Side-chain swaps in a minibinder against LolA

The site on the cell envelope biogenesis protein LolA from Paracoccaceae posed a largely polar problem. Amides, charged side chains and exposed backbone lay beside a little hydrophobic surface, and a binder covering such groups has to make up for the water it displaces.

Target sequence: MKKIITLLLLMVTPASAEKLSLDAVSSYFNKMTTAEAAFIQSNDDGSQSTGRMYIKRPGRIRFEYDPPNLALVIVGGGQVAVFDPKANAEPIRFPLRQTPLSLVLESTVDLARRDMVLGHKSDGPRTIITLQDPDRAEYGYIQLVFTDDPMQLRQWIVDDNSGNKTQIVLSDWIQDQKMPSILFNIQAEMQKWAN

Starting binder, 89 residues: MSEKEKKKEDLLMLMWAMLKVVGEIKKAKKIGDKELAKFYKEDAKELYKILMEVLDPDYEYDEEEFEIFLKDIGDNLEEYKEEILKNIQ

Folding the sequences together gives this model.
């Protein structure tokens, strides 16, 4: 009786809750060439949107929002463009460097060597890393949430320092798919919308 | 749609976008807005890289080739517009 209970306790060891290192997280981003995932976006006002995200590192992301939102957000060429068919206006454009997202889209991500990590902790099976550009702290921060088995980005939270937080939950990751660069070109998309 | 038809559509769209951006560079230079001209020149460079990628997936970007291309487009803007219009029909 006692040996069975002892064996059960030994067989129920906690999964390693080791915090993913900054080097491991940096390697994760540096090894990513192309990827896509489903996303769920939650905003502070309680609104929620879904869609698909496409990444072609460095510096390129495309967010396609499902109905009823239907927005398109393109990151490329150092810019962010927000296409909103309901606004009946030209896309809103601003520099990528004015967002905390830029920190993981750089040509080389090296979290351990740059003074941008505000927090690095574990929460059970998850590693949480908070990043802020020390030269542009007024643009806010990004929190990255990883699992460690498998190692995968599951969530990020962007706080724009204006009291707005946006949460993105990611699922159904697919990597190493061919993605034409035209999908991430703002001017090409503007031309497509003009027709 | 066939891959050939998609390629043609992409090339036409990219060239229209390039002509528009070159037009914006010329307008910015005319009013002396150097930062705006530089902004649109970066847009043109990104369009050029994609245009060359569509034509040759193994192309490696060359700054001198881009500058020559950009000057040719700018010097012959209306001729390029007419050429593209013929291909839409």
């Amino acid at each position: 009786m006692k040996k069975i209970i002892t064996l059960l306790l030994l067989m129920v060891t906690p999964a390693s809750a080791e915090k993913l290192s900054l080097d491991a997280v940096s390697s994760y981003f540096n090894k990513m060439t192309t990827a896509e995932a489903a996303f769920i976006q939650s905003n502070d006002d309680g609104s929620q949107s879904t869609g698909r995200m496409y990444i072609k590192r460095p510096g390129r992301i495309r967010f396609e929002y499902d109905p009823p939102n239907l927005a398109l957000v393109i990151v490329g060429g150092g810019q962010v463009a927000v296409f909103d068919p309901k606004a009946n206006a030209e896309p809103i454009r601003f520099p990528l460097r004015q967002t905390p997202l830029s920190l993981v889209l750089e040509s080389t991500v090296d979290l351990a060597r740059r003074d941008m990590v505000l927090g690095h902790k574990s929460d059970g099976p998850r590693t949480i890393i908070t990043l802020q550009d020390p030269d542009r702290a007024e643009y806010g921060y990004i929190q990255l949430v990883f699992t460690d088995d498998p190692m995968q980005l599951r969530q990020w939270i962007v706080d724009d320092n204006s009291g707005n937080k946006t949460q993105i939950v990611l699922s159904d990751w697919i990597q190493d798919q061919k993605m034409p660069s035209i999908l991430f070109n703002i001017q090409a998309e503007m031309q497509k919308w003009a027709n | 749609m066939s891959e050939k038809e998609k390629k043609k559509e992409d090339l036409l769209m990219l060239m229209w976008a390039m002509l528009k951006v070159v037009g914006e560079i010329k307008k910015a230079k005319k009013i002396g807005d150097k930062e705006l001209a530089k902004f649109y020149k970066e847009d043109a460079k990104e369009l050029y890289k994609i245009l060359m990628e569509v034509l040759d997936p193994d192309y490696e970007y060359d700054e001198e080739e881009f500058e020559i291309f950009l000057k040719d487009i700018g010097d012959n803007l209306e001729e390029y517009k007419e050429e593209i219009l013929k291909n839409i029909q």

All structures and binding changes described here were predicted by computation, and none was observed in an experiment. The starting design had no reliably predicted position on LolA. Each step altered the best binder so far, called the parent, and was compared with it.

Step 1. E42N replaced a glutamate in binder helix 2, whose contacts could not be assigned in the uncertain starting complex. Computed binding went up sharply, and the variant became the parent. The binder now took a defined position, with N42 hydrogen bonded to the backbone of target G77. A short amide probably suited this spot because it can donate a hydrogen bond, which a carboxylate cannot, and brings no charge to bury.

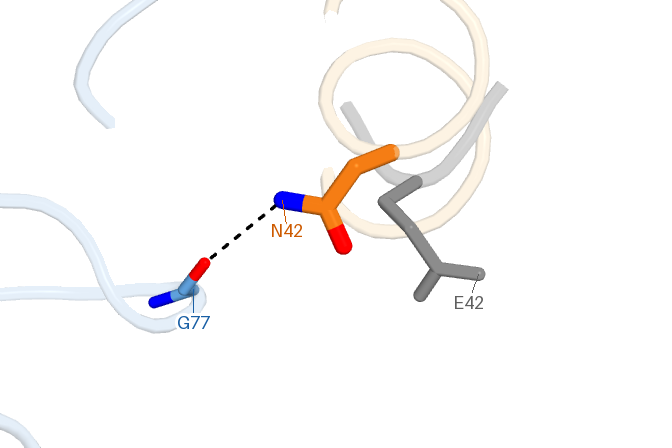
E42N beside target G77, with the old side chain gray, the new one orange and target residues blue. These views use one predicted model apiece and draw its polar contacts as dashes; only those that persist from model to model count as bonds in the text.

Step 2. W16S removed a helix 1 tryptophan that lay against target Q191. The variant outperformed the parent in silico and was carried forward. S16 only grazed Q191, so the bulky ring had perhaps cost more in this polar setting than its contact returned.

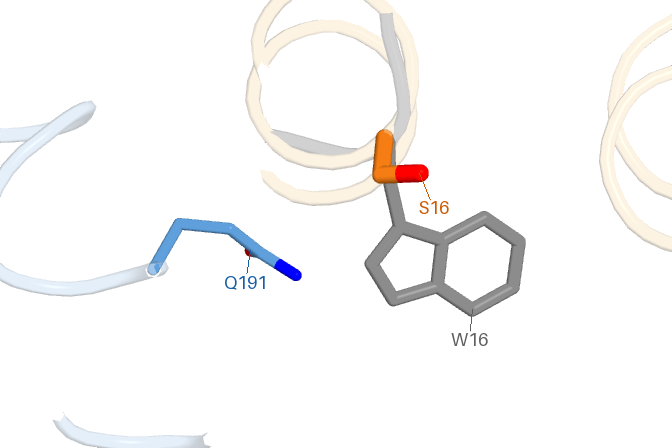
W16S shown with target Q191.

Step 3. L47H and I50Y were made together in helix 2, where L47 had touched target Q187 and I50 had rested on target S181, I182 and N185. The pair was expected to reduce affinity greatly and was dropped. The binder could no longer be placed with confidence. The rings may have crowded the interface, but neither swap could be blamed separately.

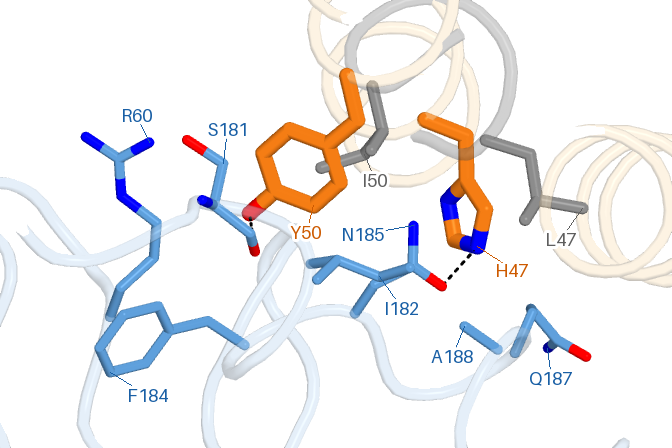
L47H and I50Y among target residues including S181, I182, N185 and Q187.

Step 4. L47N changed only the leucine that met target Q187. Computed binding went down steeply, and leucine stayed. N47 hydrogen bonded to target N185, while binder E46 and E53 formed salt bridges with target R60 and binder S16 bonded to target Q191. However, binder M13, A17 and the E46 backbone lost contact with target I182, Q191 and N185, respectively. The interface appeared to have shifted, with new polar links making a poor substitute for nonpolar packing.

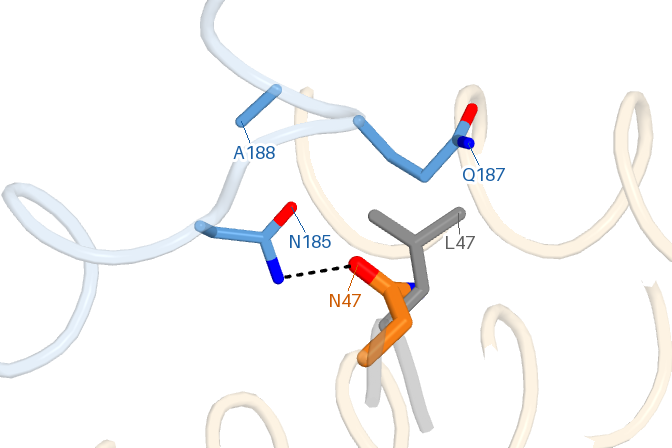
L47N near target N185, Q187 and A188.

Step 5. S16K lengthened the helix 1 side chain that had just brushed target Q191. The swap was expected to enhance affinity and was kept. K16 lay along Q191, suggesting that a flexible chain with a polar tip could restore this contact without the drawbacks of tryptophan.

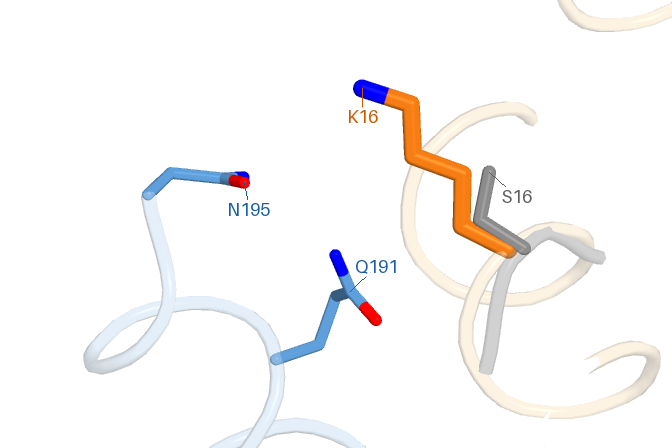
S16K with target Q191 and N195.

Step 6. D43N neutralized a helix 2 aspartate that formed a salt bridge with target R93 and both hydrogen bonded to and pressed against target Q187. The variant underperformed by a wide margin in silico and was set aside. No dependable complex was predicted. Since asparagine has nearly the shape of aspartate, the lost charge opposite R93 was the likely cause.

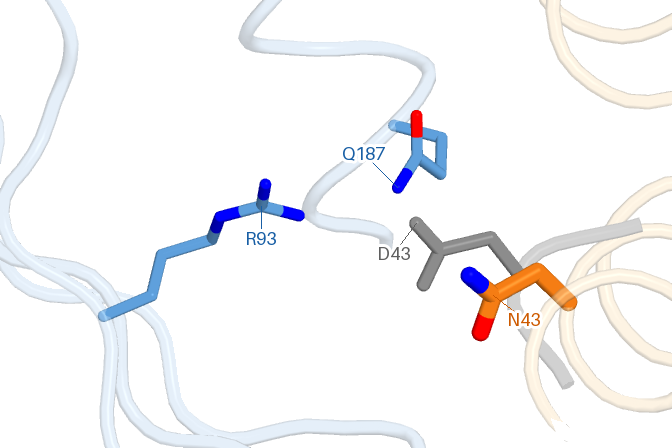
D43N alongside target R93 and Q187.

Step 7. E46K reversed the charge of a helix 2 residue resting on target G77. Computed binding fell far below that of the parent, which was retained. The binder's placement became uncertain, leaving no contacts to read. Lysine may have been unwelcome on a target surface that already carried basic side chains.

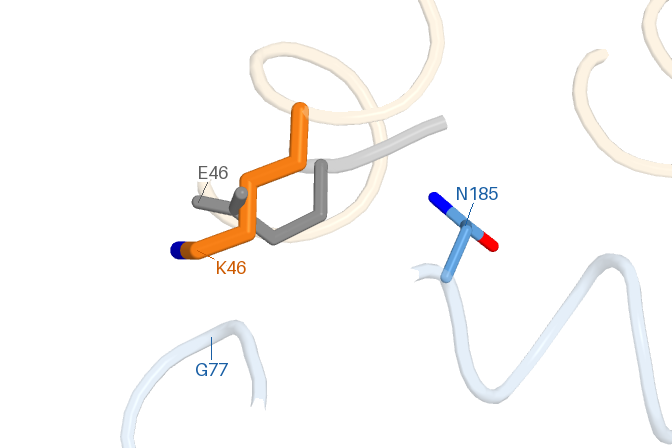
E46K near target G77 and N185.

Step 8. L14R put arginine in place of a helix 1 leucine that leaned on target I182. A large reduction in affinity was expected, and the swap was discarded. The prediction gave no trustworthy arrangement of the two proteins, plausibly because a long, charged side chain now faced a hydrophobic part of the site.

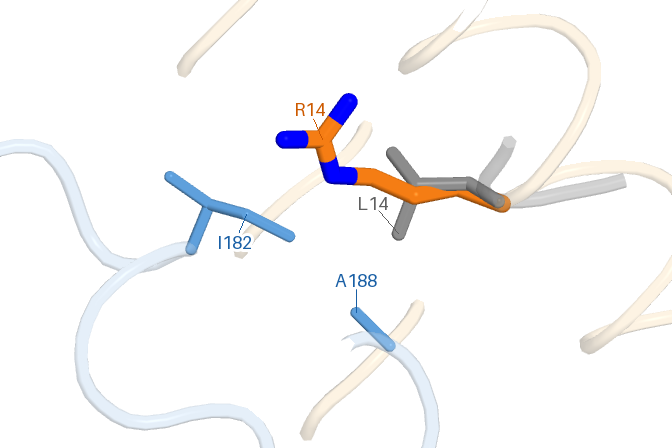
L14R with target I182 and A188.

Step 9. L14M exchanged the same leucine, against target I182, for another nonpolar residue. This variant also underperformed heavily in silico, so L14 remained. M14 still touched I182, and binder L47 gained contact with target N185. These contacts did not explain the loss, though the branched shape of leucine may have mattered.

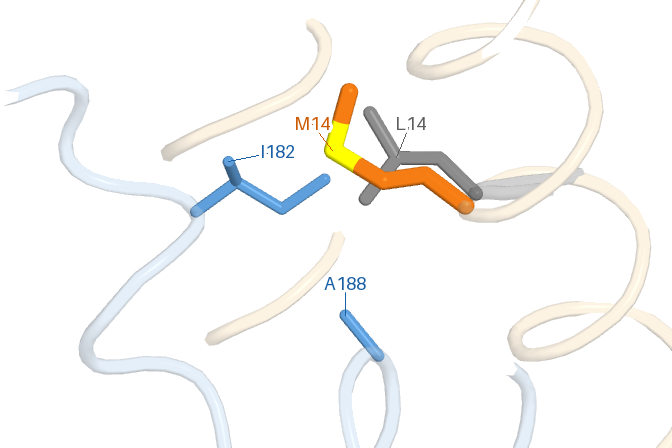
L14M beside target I182 and A188.

Step 10. D43Q placed a longer, neutral residue where aspartate had engaged target R93 and Q187. Computed binding went down markedly, and aspartate was kept. Q43 preserved the hydrogen bond and packing with Q187 but made no salt bridge. Binder F39 moved from target R93 to Q79, and binder N42 and E46 let go of target G77, although binder A17 reached Q187. Together with D43N, this pointed to the charge pair as an anchor for helix 2.

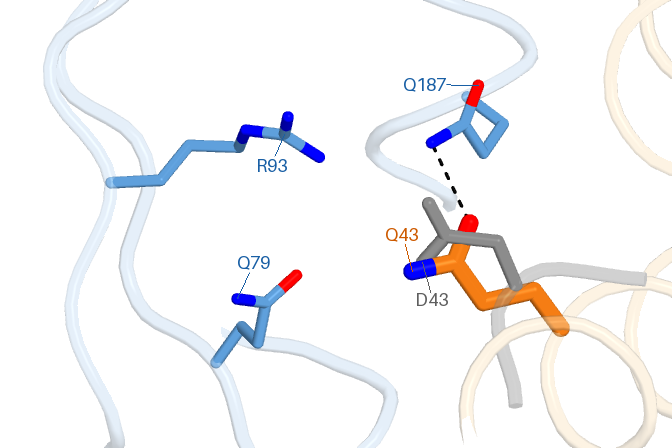
D43Q among target Q79, R93 and Q187.

Step 11. F39Y added a hydroxyl to the helix 2 ring that lay against target R93. The swap was expected to reduce affinity substantially and was not adopted. Y39 kept that packing and added a hydrogen bond to R93, while binder A17 gained contact with target Q187. Nothing in these contacts accounted for the drop.

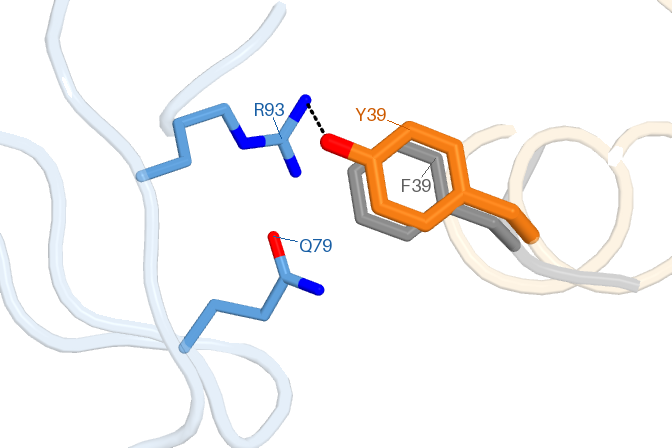
F39Y with target Q79 and R93.

Step 12. K16Q and I50N changed both helices at once. K16 had touched target Q191, and I50 had covered target S181, I182 and N185. The double variant outperformed the parent in silico and replaced it. Q16 stayed against Q191 and hydrogen bonded to target N195. N50 gave up I182, remained on S181 and N185, and hydrogen bonded to the latter, while binder A17 met target Q187. Pairing amides with amides probably helped, but the share of each swap was unknown.

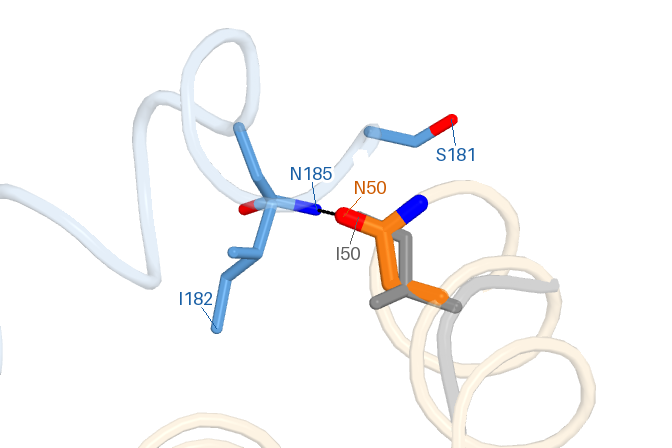
I50N near target S181, I182 and N185.

Step 13. L14P introduced proline at the helix 1 contact with target I182. Computed binding dropped severely, and the parent stood. No credible bound position emerged. Proline lacks the backbone NH used in helical hydrogen bonding, so it probably disturbed the helix as well as removing the leucine's packing.

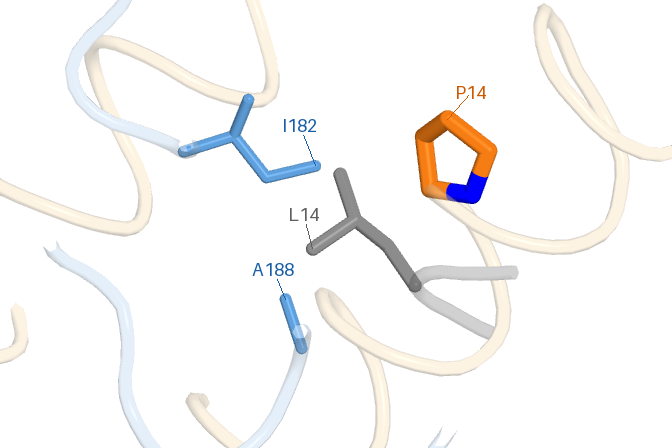
L14P shown with target I182 and A188.

Step 14. N42H replaced the helix 2 asparagine bonded to the backbone of target G77. In silico the variant greatly underperformed, and N42 was retained. H42 also hydrogen bonded to that backbone, so the contacts left the result unexplained. As glutamate had fared poorly here too, the position may have favored the compact size of asparagine.

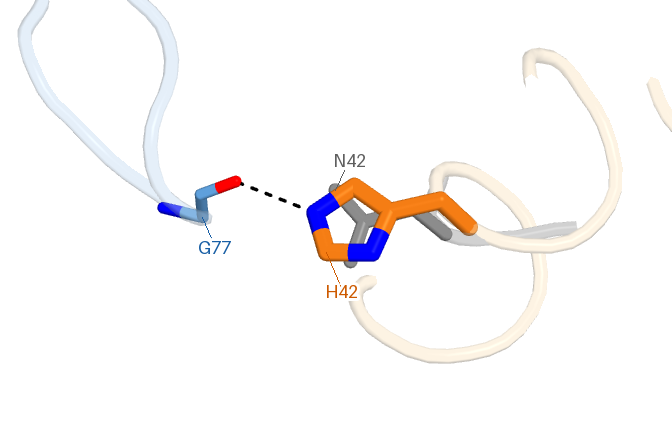
N42H beside target G77.

Step 15. N50E put a charge on the helix 2 residue that touched target S181 and hydrogen bonded to target N185. Computed binding went down, and the swap was left out. E50 lost N185 but lay against target S181 and I182, bonding to the serine and to the isoleucine's backbone. Binder K20 and the A17 backbone also gained hydrogen bonds to target Q191. These additions perhaps failed to repay the loss of N185 and the cost of stripping water from a carboxylate.

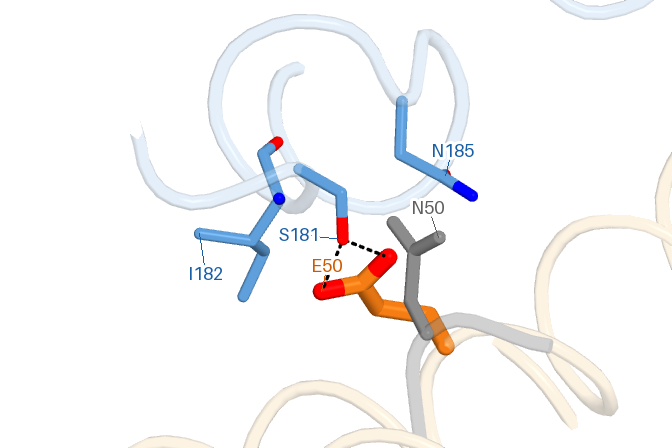
N50E with target S181, I182 and N185.

Step 16. M13N shortened a helix 1 side chain that spanned target I182, Q191 and K192. It was expected to reduce affinity, so the parent was unchanged. N13 hydrogen bonded to the backbone of target A188 and still touched Q191, but lost I182 and K192. Nonpolar coverage seemed to be worth more here than the new bond.

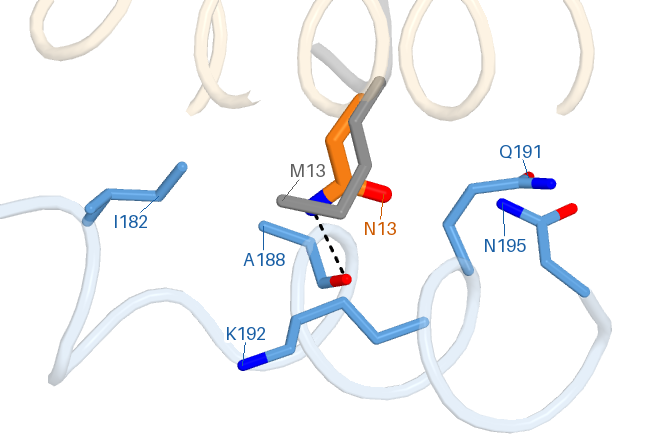
M13N among target I182, A188, Q191 and K192.

Step 17. E46D trimmed the helix 2 glutamate whose side chain met target G77 and whose backbone bonded to target N185. Computed binding went down a long way, and glutamate stayed. D46 made only faint contact with either residue, although binder E53 gained a hydrogen bond to the backbone of target S181. Negative charge alone was apparently insufficient without the reach of glutamate.

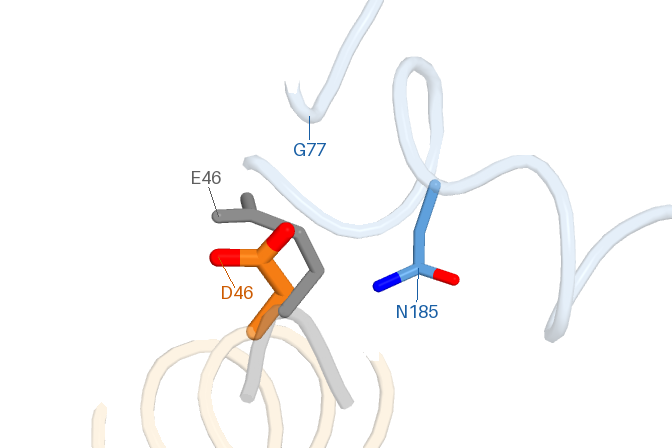
E46D alongside target G77 and N185.

Step 18. M13I put a branched residue in place of the methionine lying across target I182, Q191 and K192. The variant outperformed the parent in silico and was kept. I13 traded I182 for target A188 while holding Q191 and K192. Binder L47 gained contact with target N185, and binder E53 bonded to the backbone of target S181. A compact, less flexible hydrophobic side chain may have let both helices seat better.

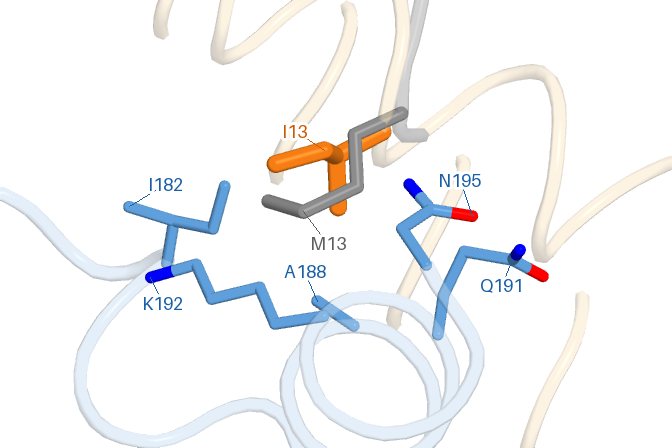
M13I near target I182, A188, Q191 and K192.

The best design overall was that of step 18, which carried M13I, W16Q, E42N and I50N relative to the start. It far outperformed the starting binder in silico, and its interface was predicted with confidence.

Final sequence: MSEKEKKKEDLLILMQAMLKVVGEIKKAKKIGDKELAKFYKNDAKELYKNLMEVLDPDYEYDEEEFEIFLKDIGDNLEEYKEEILKNIQ

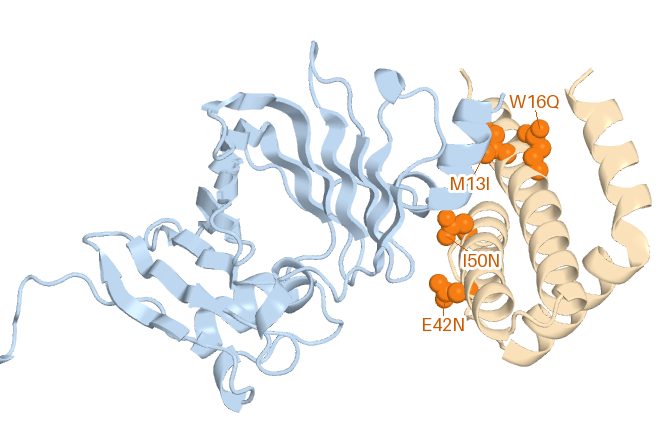
The whole final complex, with LolA pale blue, the binder pale orange and side chains that differ from the start as orange spheres.

On binder helix 2, the predictions favored closely specified side chains: an aspartate at 43 paired with target R93, an asparagine at 42 for the backbone of target G77, and a full-length glutamate at 46. They also favored phenylalanine at 39 against R93 and leucine at 47 against target N185 and Q187. At 50, a neutral amide facing N185 was preferred to an acid, though its advantage over isoleucine was never isolated.

On binder helix 1, they favored branched hydrophobic residues, with leucine at 14 on target I182 and isoleucine at 13 against target A188, Q191 and K192. Position 16 did best with a long, flexible polar side chain beside Q191. Binder D10, A17, V21 and E53 completed the interface but were not varied.

The predictions argued against neutralizing position 43, shortening or reversing the charge of 46, placing tryptophan at 16 or histidine at 42, and trading nonpolar packing at 13 or 47 for a hydrogen bond. Even L14M and F39Y were costly in computed binding, so the modelled site favored a close match of shape and charge over simply adding polar contacts.